Researcher: The surface this nanobody covers is a largely helical patch, with neighbouring loops and strands, on an amidohydrolase from Mesorhizobium sp. 113-1-2.

The target sequence is: MKKLTSREDTSDILSNKGKLLPDLEALYKDIHAHPELSMQETRTAGIAADRLNDAGYEVTAGVGKTGVVGLLRNGKGPTVMLRADMDALPIAENTGLAYSSKVTATDPEGKTVPVGHMCGHDMHVAWLVGAATLFSKTRKDWKRTLMAVFQPGEETAQGAQAMIDDGLLERFPTPDVVLGQYVMVGPSGTVAGSAGPITSAADKKK

The starting nanobody is: QVQLQESGGGLVQAGGSLRLSCAASGSISSINSMGWYRQAPGKQREFVAISFKYTPLYAGSVKGRFTISRDNAKNTVYLQMNSLEPEDTAVYYCNVFPDYRDYWGQGTQVTVSA

The predicted pose of the binder on its target:
């Protein structure tokens, strides 16, 4: 028997493949082209909140300034938090992409700096929106509470504390599991996982 | 493929009000949100407000003073600007970003005198 890795066996697992994937690509490019500094993520947060509302989540915006929390209560079971960071870096983008950032912003010291998504937070936001949408469309297949959290200010370490100071731990269910995603350099479509603290791959290299 | 036409700018004294309009035409079926940006002399273009499906968002400097709204039948977004201050002086631009391309209007000048 010849190797028949059937494309039909893996195709169309997603019921909305013809619309969802292009929509998420457009979302990623939109966020990539309009990056925002830590604690200034007003536009990105608004997009995330709008997408969660459209997917039927109970949304609370403005948590710790720009943080967004969406809840989807779907029966008994553990509370699972899915987390994505929203902020970009004060770094010029030199990629030549059609959606390359040309954005500048005023940093906390009053200086004009270039802004670019160079740590993949734009991808993380798009992935979380996609996951949240799929879970909302497939409620009959699972039971638990999902808590989607879009966190500001990861690169400056301000956002998590700001959300806690604004009552994150008191205003929302306590998660039993926290899942985060991180983009790494590697073959497209590669997936890996680890247990432990999730940290920024802060730019320690050149 | 999208054309944006701003109007409603002008000269106003501090404390006054203006209402900006932006009408969209062309390939408008893909527009999910409409936004306002501004650029003061010698400064970078900065976000002012955006109208999404459910929740409008505002820059901190204008929150409570400006209100964004849409008339979907006319594909028009409005920016009601109240309690204007001299630092609100700028060219105001309407913006949409369908399919990773920014479309900008020509801009409308707002000047707030002391």
């Amino acid at each position: 028997m010849k190797k028949l890795t059937s494309r039909e066996d893996t195709s169309d697992i997603l019921s909305n493949k013809g619309k969802l994937l292009p929509d998420l690509e457009a979302l990623y490019k939109d966020i990539h082209a309009h990056p925002e500094l830590s604690m200034q993520e007003t536009r990105t947060a608004g997009i995330a909140a709008d997408r969660l509302n459209d997917a039927g989540y109970e949304v609370t915006a403005g948590v710790g300034k720009t943080g967004v929390v969406g809840l989807l209560r779907n029966g008994k079971g553990p509370t699972v938090m899915l987390r994505a960071d929203m902020d970009a870096l004060p770094i010029a983008e030199n990629t030549g992409l059609a959606y390359s950032s040309k954005v500048t912003a005023t940093d906390p010291e009053g200086k004009t700096v270039p802004v670019g998504h160079m740590c993949g937070h734009d991808m993380h936001v798009a992935w979380l929106v996609g996951a949240a949408t799929l879970f909302s469309k497939t409620r009959k297949d699972w039971k638990r509470t999902l808590m989607a959290v879009f966190q500001p200010g990861e690169e400056t370490a301000q956002g998590a504390q700001a959300m806690i100071d604004d009552g994150l731990l008191e205003r929302f269910p306590t998660p039993d599991v926290v899942l985060g995603q991180y983009v790494m350099v590697g073959p497209s479509g590669t997936v890996a996982g680890s247990a432990g603290p999730i940290t920024s791959a802060a730019d320690k290299k050149k | 493929q999208v054309q944006l036409q701003e109007s409603g700018g002008g000269l106003v004294q501090a404390g006054g009000s203006l209402r900006l309009s932006c009408a969209a035409s062309g390939s408008i079926s893909s527009i999910n949100s409409m936004g306002w940006y501004r650029q003061a002399p010698g400064k970078q273009r900065e976000f002012v407000a955006i109208s999404f499906k459910y929740t409008p968002l505002y820059a901190g400097s204008v929150k409570g003073r400006f209100t964004i709204s849409r008339d979907n039948a006319k594909n028009t977004v409005y920016l009601q600007m109240n309690s204007l201050e001299p630092e609100d002086t700028a060219v105001y631009y309407c913006n949409v970003f369908p399919d990773y391309r920014d479309y900008w209007g020509q801009g409308t000048q707002v000047t707030v005198s002391a």

How do they meet?

Modeller: Numbering runs sequentially along each chain, without an antibody scheme. The binder's CDR2 lies along the target helix bearing T42, G46, D50 and D54, while CDR3 covers the target from K29 to H34. Binder framework residues Q44 and F47 add contacts. The structures are computed, and each effect described is a prediction of interface quality, with nothing measured.

Researcher: Binder F97, in CDR3, rests against target D30, A33 and H34. True or false: with F97Y, the nanobody binds less well than the starting baseline.

Modeller: True, it is predicted to bind less well. The variant has no reliable pose, so I can only suggest that the added hydroxyl lacks room.

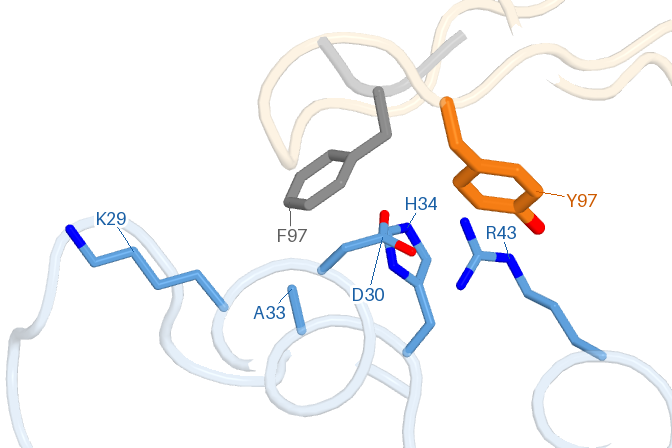
F97Y beside target D30, A33 and H34, with the old side chain gray, the new one orange and target residues blue. Each close-up shows one of several predicted models, with close polar atoms joined by dashes; the discussion ignores those that don't recur across predictions.

Researcher: F52R/F97K replaces that same ring along with binder F52, which touches target G46, I47 and D50 from CDR2. Which way does affinity shift?

Modeller: Downward, by prediction, with no dependable placement of the binder. Long cationic side chains may suit these packing sites poorly, but the two effects cannot be separated.

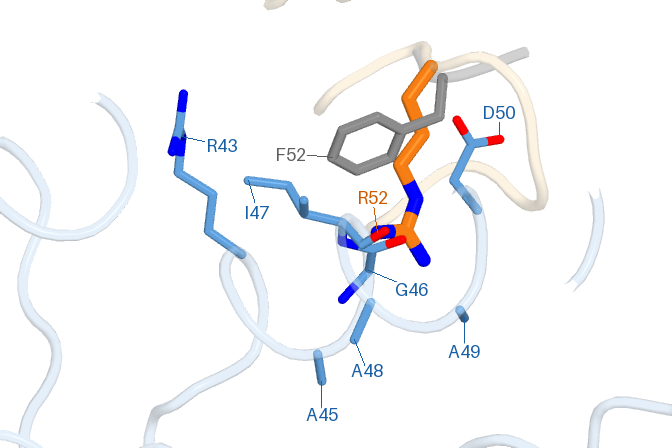
F52R near target G46, I47 and D50, with the variant laid onto the earlier pose.

Researcher: F97L puts an aliphatic side chain where the ring meets target D30, A33 and H34. Would that variant lose grip?

Modeller: Yes, its grip is expected to loosen, and its pose is uncertain. Being hydrophobic and somewhat smaller is apparently not enough here.

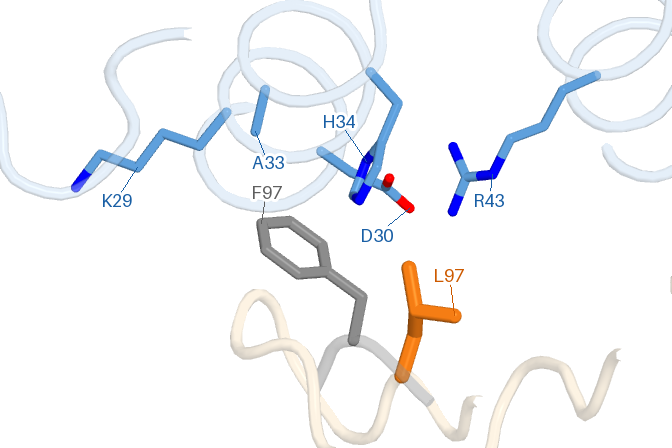
F97L near target D30, A33 and H34, overlaid on the earlier pose.

Researcher: F97S trades the ring on that same patch for a short polar side chain. Briefly, what happens to binding?

Modeller: Predicted binding improves greatly, and this becomes the baseline. Serine only grazes target D30, H34 and R43. Binder Y100 gains contact with target Y99, while binder F47 and L57 lose target T42 and G46, respectively. Since tyrosine and leucine both fare worse than phenylalanine, I infer that a small polar residue lets CDR3 settle against this mostly polar patch.

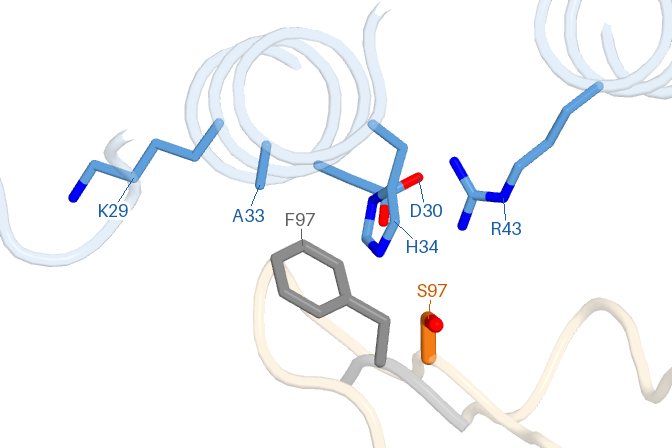
F97S among target D30, H34 and R43.

Researcher: Binder D102, also in CDR3, lies against target H34 and hydrogen-bonds to it. Is D102N harmful or helpful to the complex?

Modeller: Very harmful, in the prediction, and no trustworthy pose emerges. Asparagine keeps the size but removes the charge, which suggests that the histidine favors a carboxylate partner.

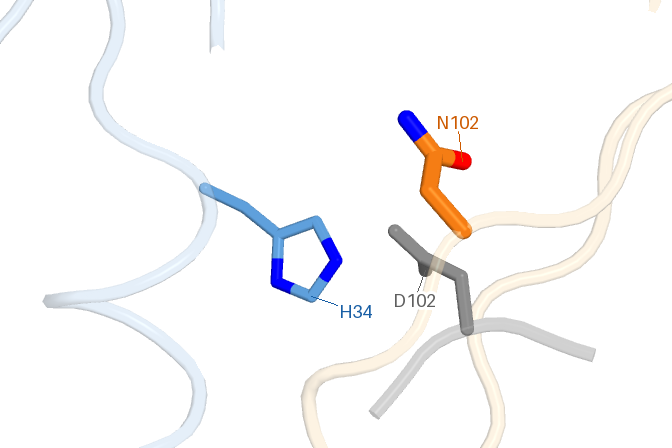
D102N next to target H34.

Researcher: D102I makes that partner of target H34 hydrophobic. True or false: the variant no longer binds as well as the baseline.

Modeller: True, modelled binding is far weaker, with no clear pose. Isoleucine's side chain offers neither charge nor hydrogen bonding, again pointing to the carboxylate.

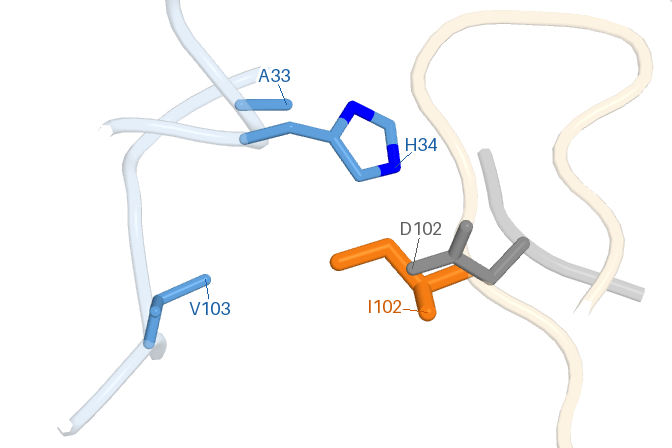
D102I near target A33, H34 and V103.

Researcher: Binder Y100, in CDR3, touches target K29, A98 and Y99. In which direction does Y100R move affinity?

Modeller: Predicted affinity drops. Arginine contacts target A33 and Y99, and the interface rearranges. Among the gains is a backbone hydrogen bond between binder S97 and target R43. However, binder F52 leaves target I47 and D50, and binder D102 loses its hydrogen bond to target H34. Those losses may outweigh the gains.

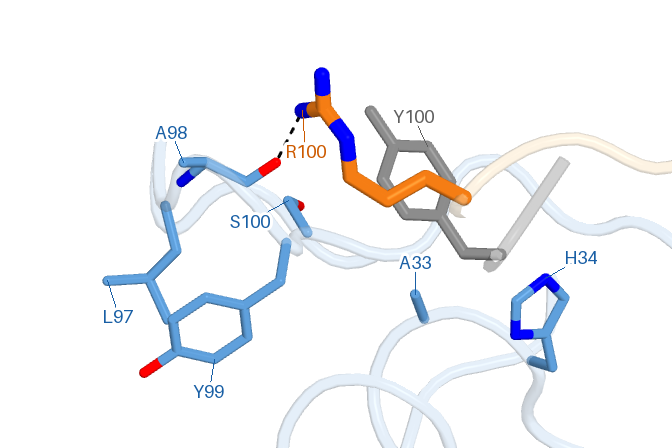
Y100R near target A33, A98 and Y99, with the old binder laid onto the new pose.

Researcher: Binder K53, in CDR2, makes a backbone hydrogen bond to target D50 and a salt bridge with target D54. Would K53S loosen the hold?

Modeller: Yes, the computed hold is much looser, and the binder cannot be placed with confidence. Serine retains a backbone that could bond, so the missing salt bridge is the likelier cause.

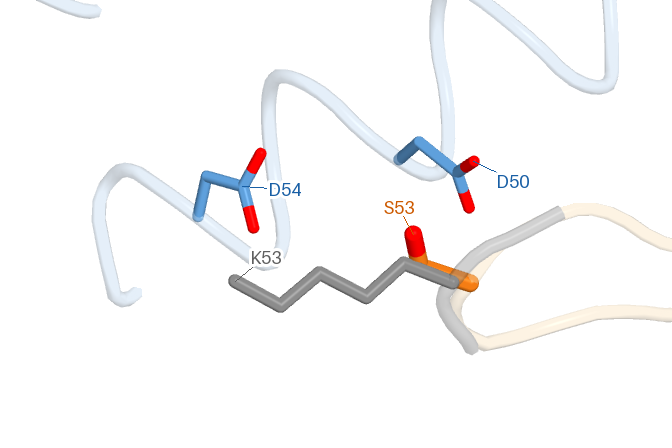
K53S facing target D50 and D54.

Researcher: K53E reverses the charge beside those same target aspartates. In short, its effect on binding?

Modeller: A severe predicted impairment, without a settled pose. Glutamate would probably be repelled by this acidic stretch. Together with serine, it argues for keeping a positive charge here.

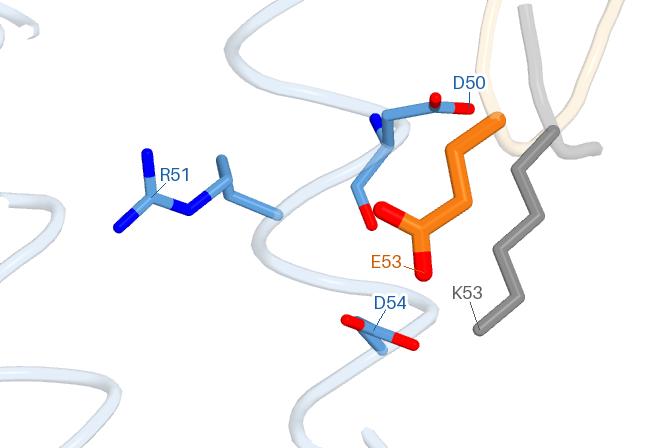
K53E near target D50, R51 and D54, superimposed on the earlier pose.

Researcher: L57D/Y100F changes a CDR2 leucine touching target T42 and the tyrosine against target K29, A98 and Y99. Does the pair help or harm?

Modeller: It is predicted to help, and both substitutions enter the baseline. Each new residue keeps its predecessor's partners. Binder F47 regains target T42, while binder F52 loses target I47. These contacts don't explain the gain, and neither substitution can be credited alone.

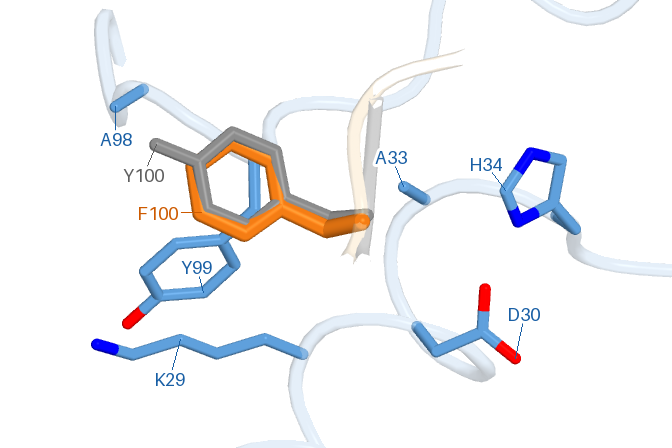
Y100F against target K29, A98 and Y99.

Researcher: Binder Y54, in CDR2, lies over target D50, N53 and D54, with a backbone hydrogen bond to the first and another hydrogen bond to the last. True or false: Y54K weakens binding.

Modeller: True, expected binding falls sharply, and the pose is unresolved. A positive charge looks attractive beside aspartates, but it seemingly cannot replace the broad ring and its hydroxyl.

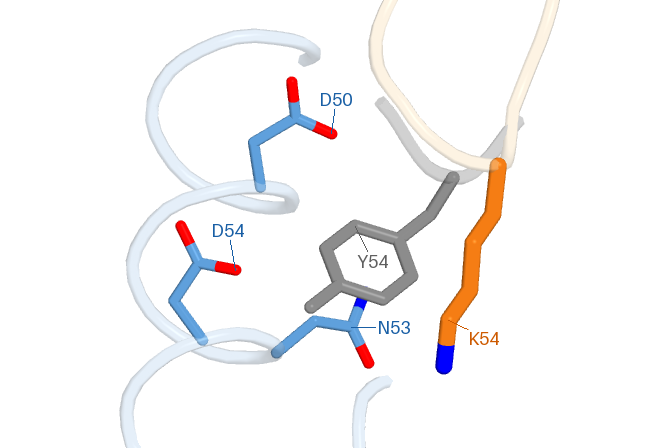
Y54K near target D50, N53 and D54, laid onto the earlier pose.

Researcher: Binder F100 now sits against target K29, A98 and Y99. Does F100L send affinity up or down?

Modeller: Far down, as modelled. Leucine keeps target K29 and Y99 but misses A98. Binder Q44 also loses its hydrogen bond to target T104, and binder D102 its packing against target H34. Given the arginine result too, a flat aromatic ring probably seats this loop best.

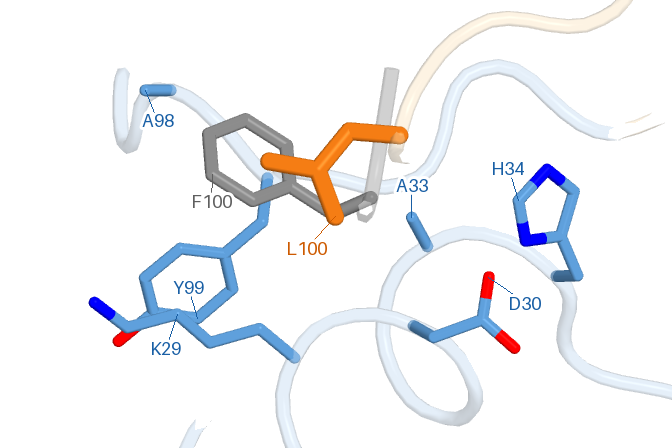
F100L beside target K29, A98 and Y99.

Researcher: Y54H puts a smaller ring where tyrosine meets target D50, N53 and D54. Would this variant's grip slacken?

Modeller: Yes, the predicted grip slackens greatly. Histidine preserves both hydrogen bonds, and binder F52 recovers target I47, but the packing against target D54 disappears. Tyrosine's greater reach may matter, though so modest a contact change hardly explains so large a drop.

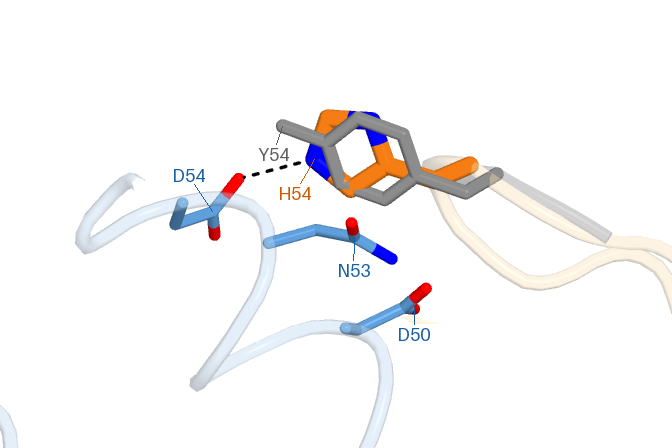
Y54H over target D50, N53 and D54.

Researcher: Binder F52 currently touches target R43 and G46, while binder K53 engages target D50 and D54. Briefly, F52G/K53S and binding?

Modeller: Computed binding is badly impaired, with no credible pose. The variant removes both a ring and a salt-bridging charge. K53S alone is already very damaging in an earlier baseline, so glycine's share is unknown.

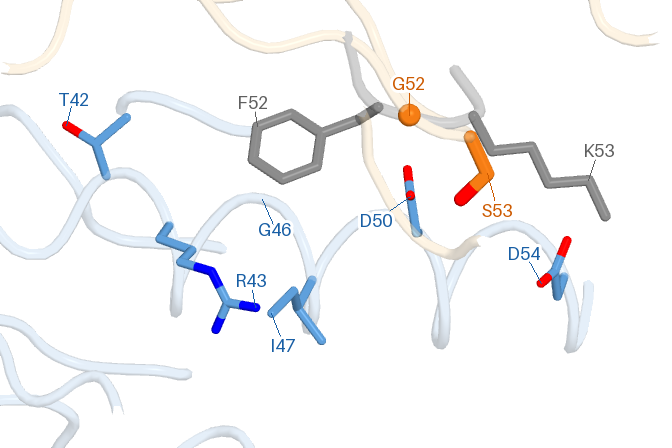
F52G/K53S near target R43, G46, D50 and D54, overlaid on the earlier pose.

Researcher: Binder D57 touches only target T42. Is D57W harmful or helpful?

Modeller: Helpful, according to the prediction, and it is carried into the baseline. Tryptophan keeps target T42 and spreads across A45, G46, A61, G62 and T66. Binder F52 regains target I47, although binder Q44 loses its hydrogen bond to target T104 and binder K53 some packing on target D54. The small target residues likely leave a shallow surface that a broad indole can cover.

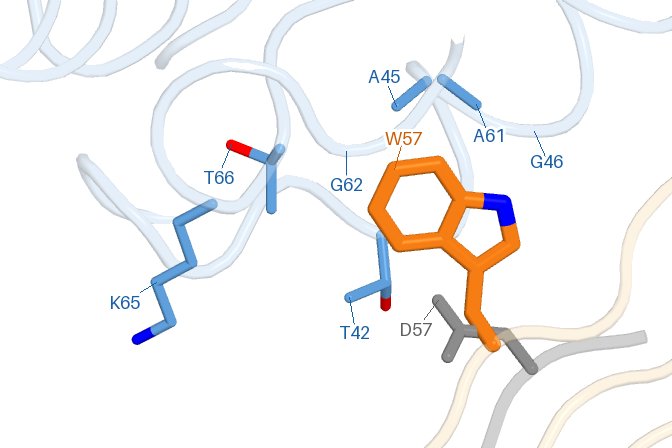
D57W among target T42, A45, G46, A61, G62 and T66.

Researcher: W57L puts the original leucine in place of the tryptophan spanning that surface. True or false: it binds less well than the baseline.

Modeller: True, far less well in the prediction. Leucine reaches only target T42, as aspartate does, suggesting that coverage matters more here than hydrophobic character alone.

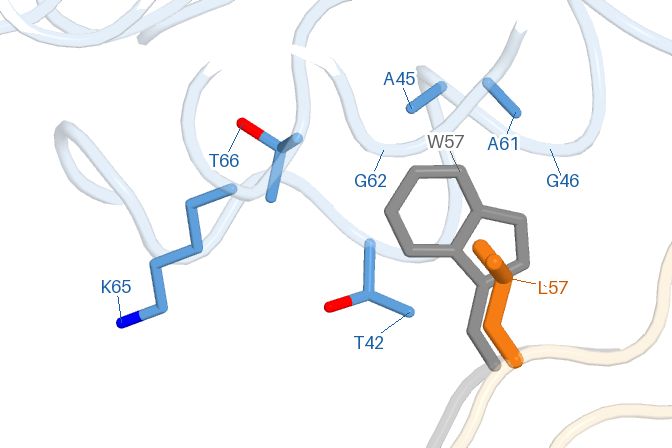
W57L near target T42, A45, A61 and T66.

Researcher: In this baseline, binder S97 hydrogen-bonds to target H34. Where does S97W take affinity?

Modeller: Predicted affinity falls steeply. Tryptophan leans on target R43 and gives up the histidine bond, although binder Q44 recovers its bond to target T104. This fits the inference that the site favors something small and polar.

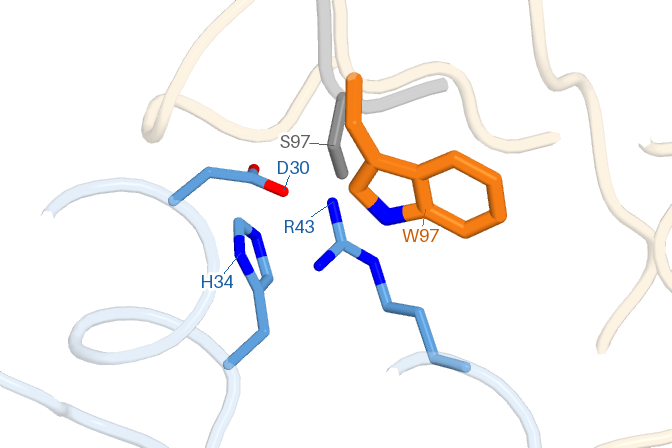
S97W near target D30, H34 and R43.

Researcher: Binder F52 now covers target R43, G46, I47 and D50. Would an F52D variant lose its grip?

Modeller: Its grip is expected to loosen greatly, and no convincing pose appears. Aspartate probably sacrifices the ring's packing along the helix while bringing negative charge near target D50.

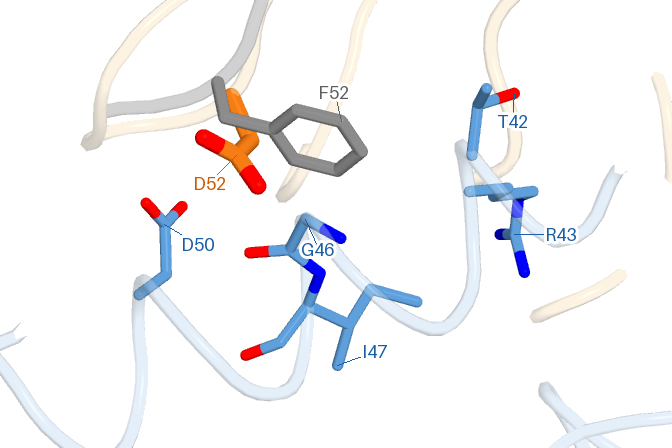
F52D near target R43, G46, I47 and D50, superimposed on the earlier pose.

Researcher: Which design comes out best overall?

Modeller: The one carrying L57W/F97S/Y100F relative to the start. It is predicted to bind far better than the starting nanobody, with a confidently modelled interface.

Its sequence is: QVQLQESGGGLVQAGGSLRLSCAASGSISSINSMGWYRQAPGKQREFVAISFKYTPWYAGSVKGRFTISRDNAKNTVYLQMNSLEPEDTAVYYCNVSPDFRDYWGQGTQVTVSA

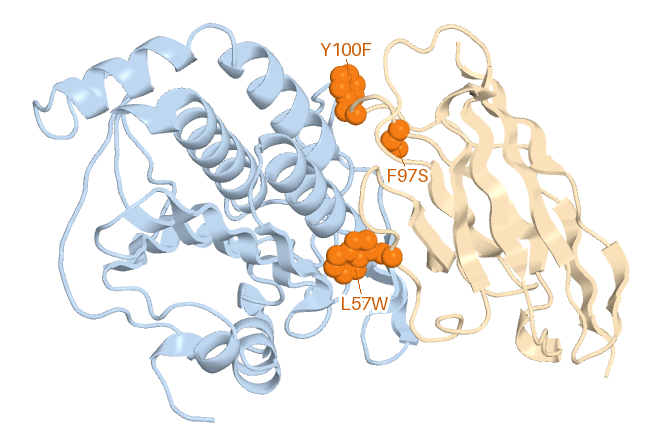
The whole final complex, with the target pale blue, the binder pale orange and side chains that differ from the start as orange spheres.

Researcher: What does this target want from a binder?

Modeller: In the binder's CDR2, the predictions favor aromatic coverage and a well-placed positive charge. F52 lies across the target helix at G46 and I47, K53 pairs with target D54, and Y54 adds packing and hydrogen bonds around target D50 and D54. W57 covers the small target residues around A45 and G62.

In the binder's CDR3, they favor a small polar serine at 97 and a carboxylate at 102, both hydrogen-bonding to target H34, plus an aromatic ring at 100 against target K29, A98 and Y99. Whether phenylalanine itself beats tyrosine there remains open. Binder framework residues Q44 and F47 also touch target T112 and T42, but no variant tests them.

The predictions argue against bulk at binder position 97, removing the charges at 53 or 102, shrinking the tryptophan at 57, and exchanging the rings at 52, 54 or 100 for charged or smaller side chains.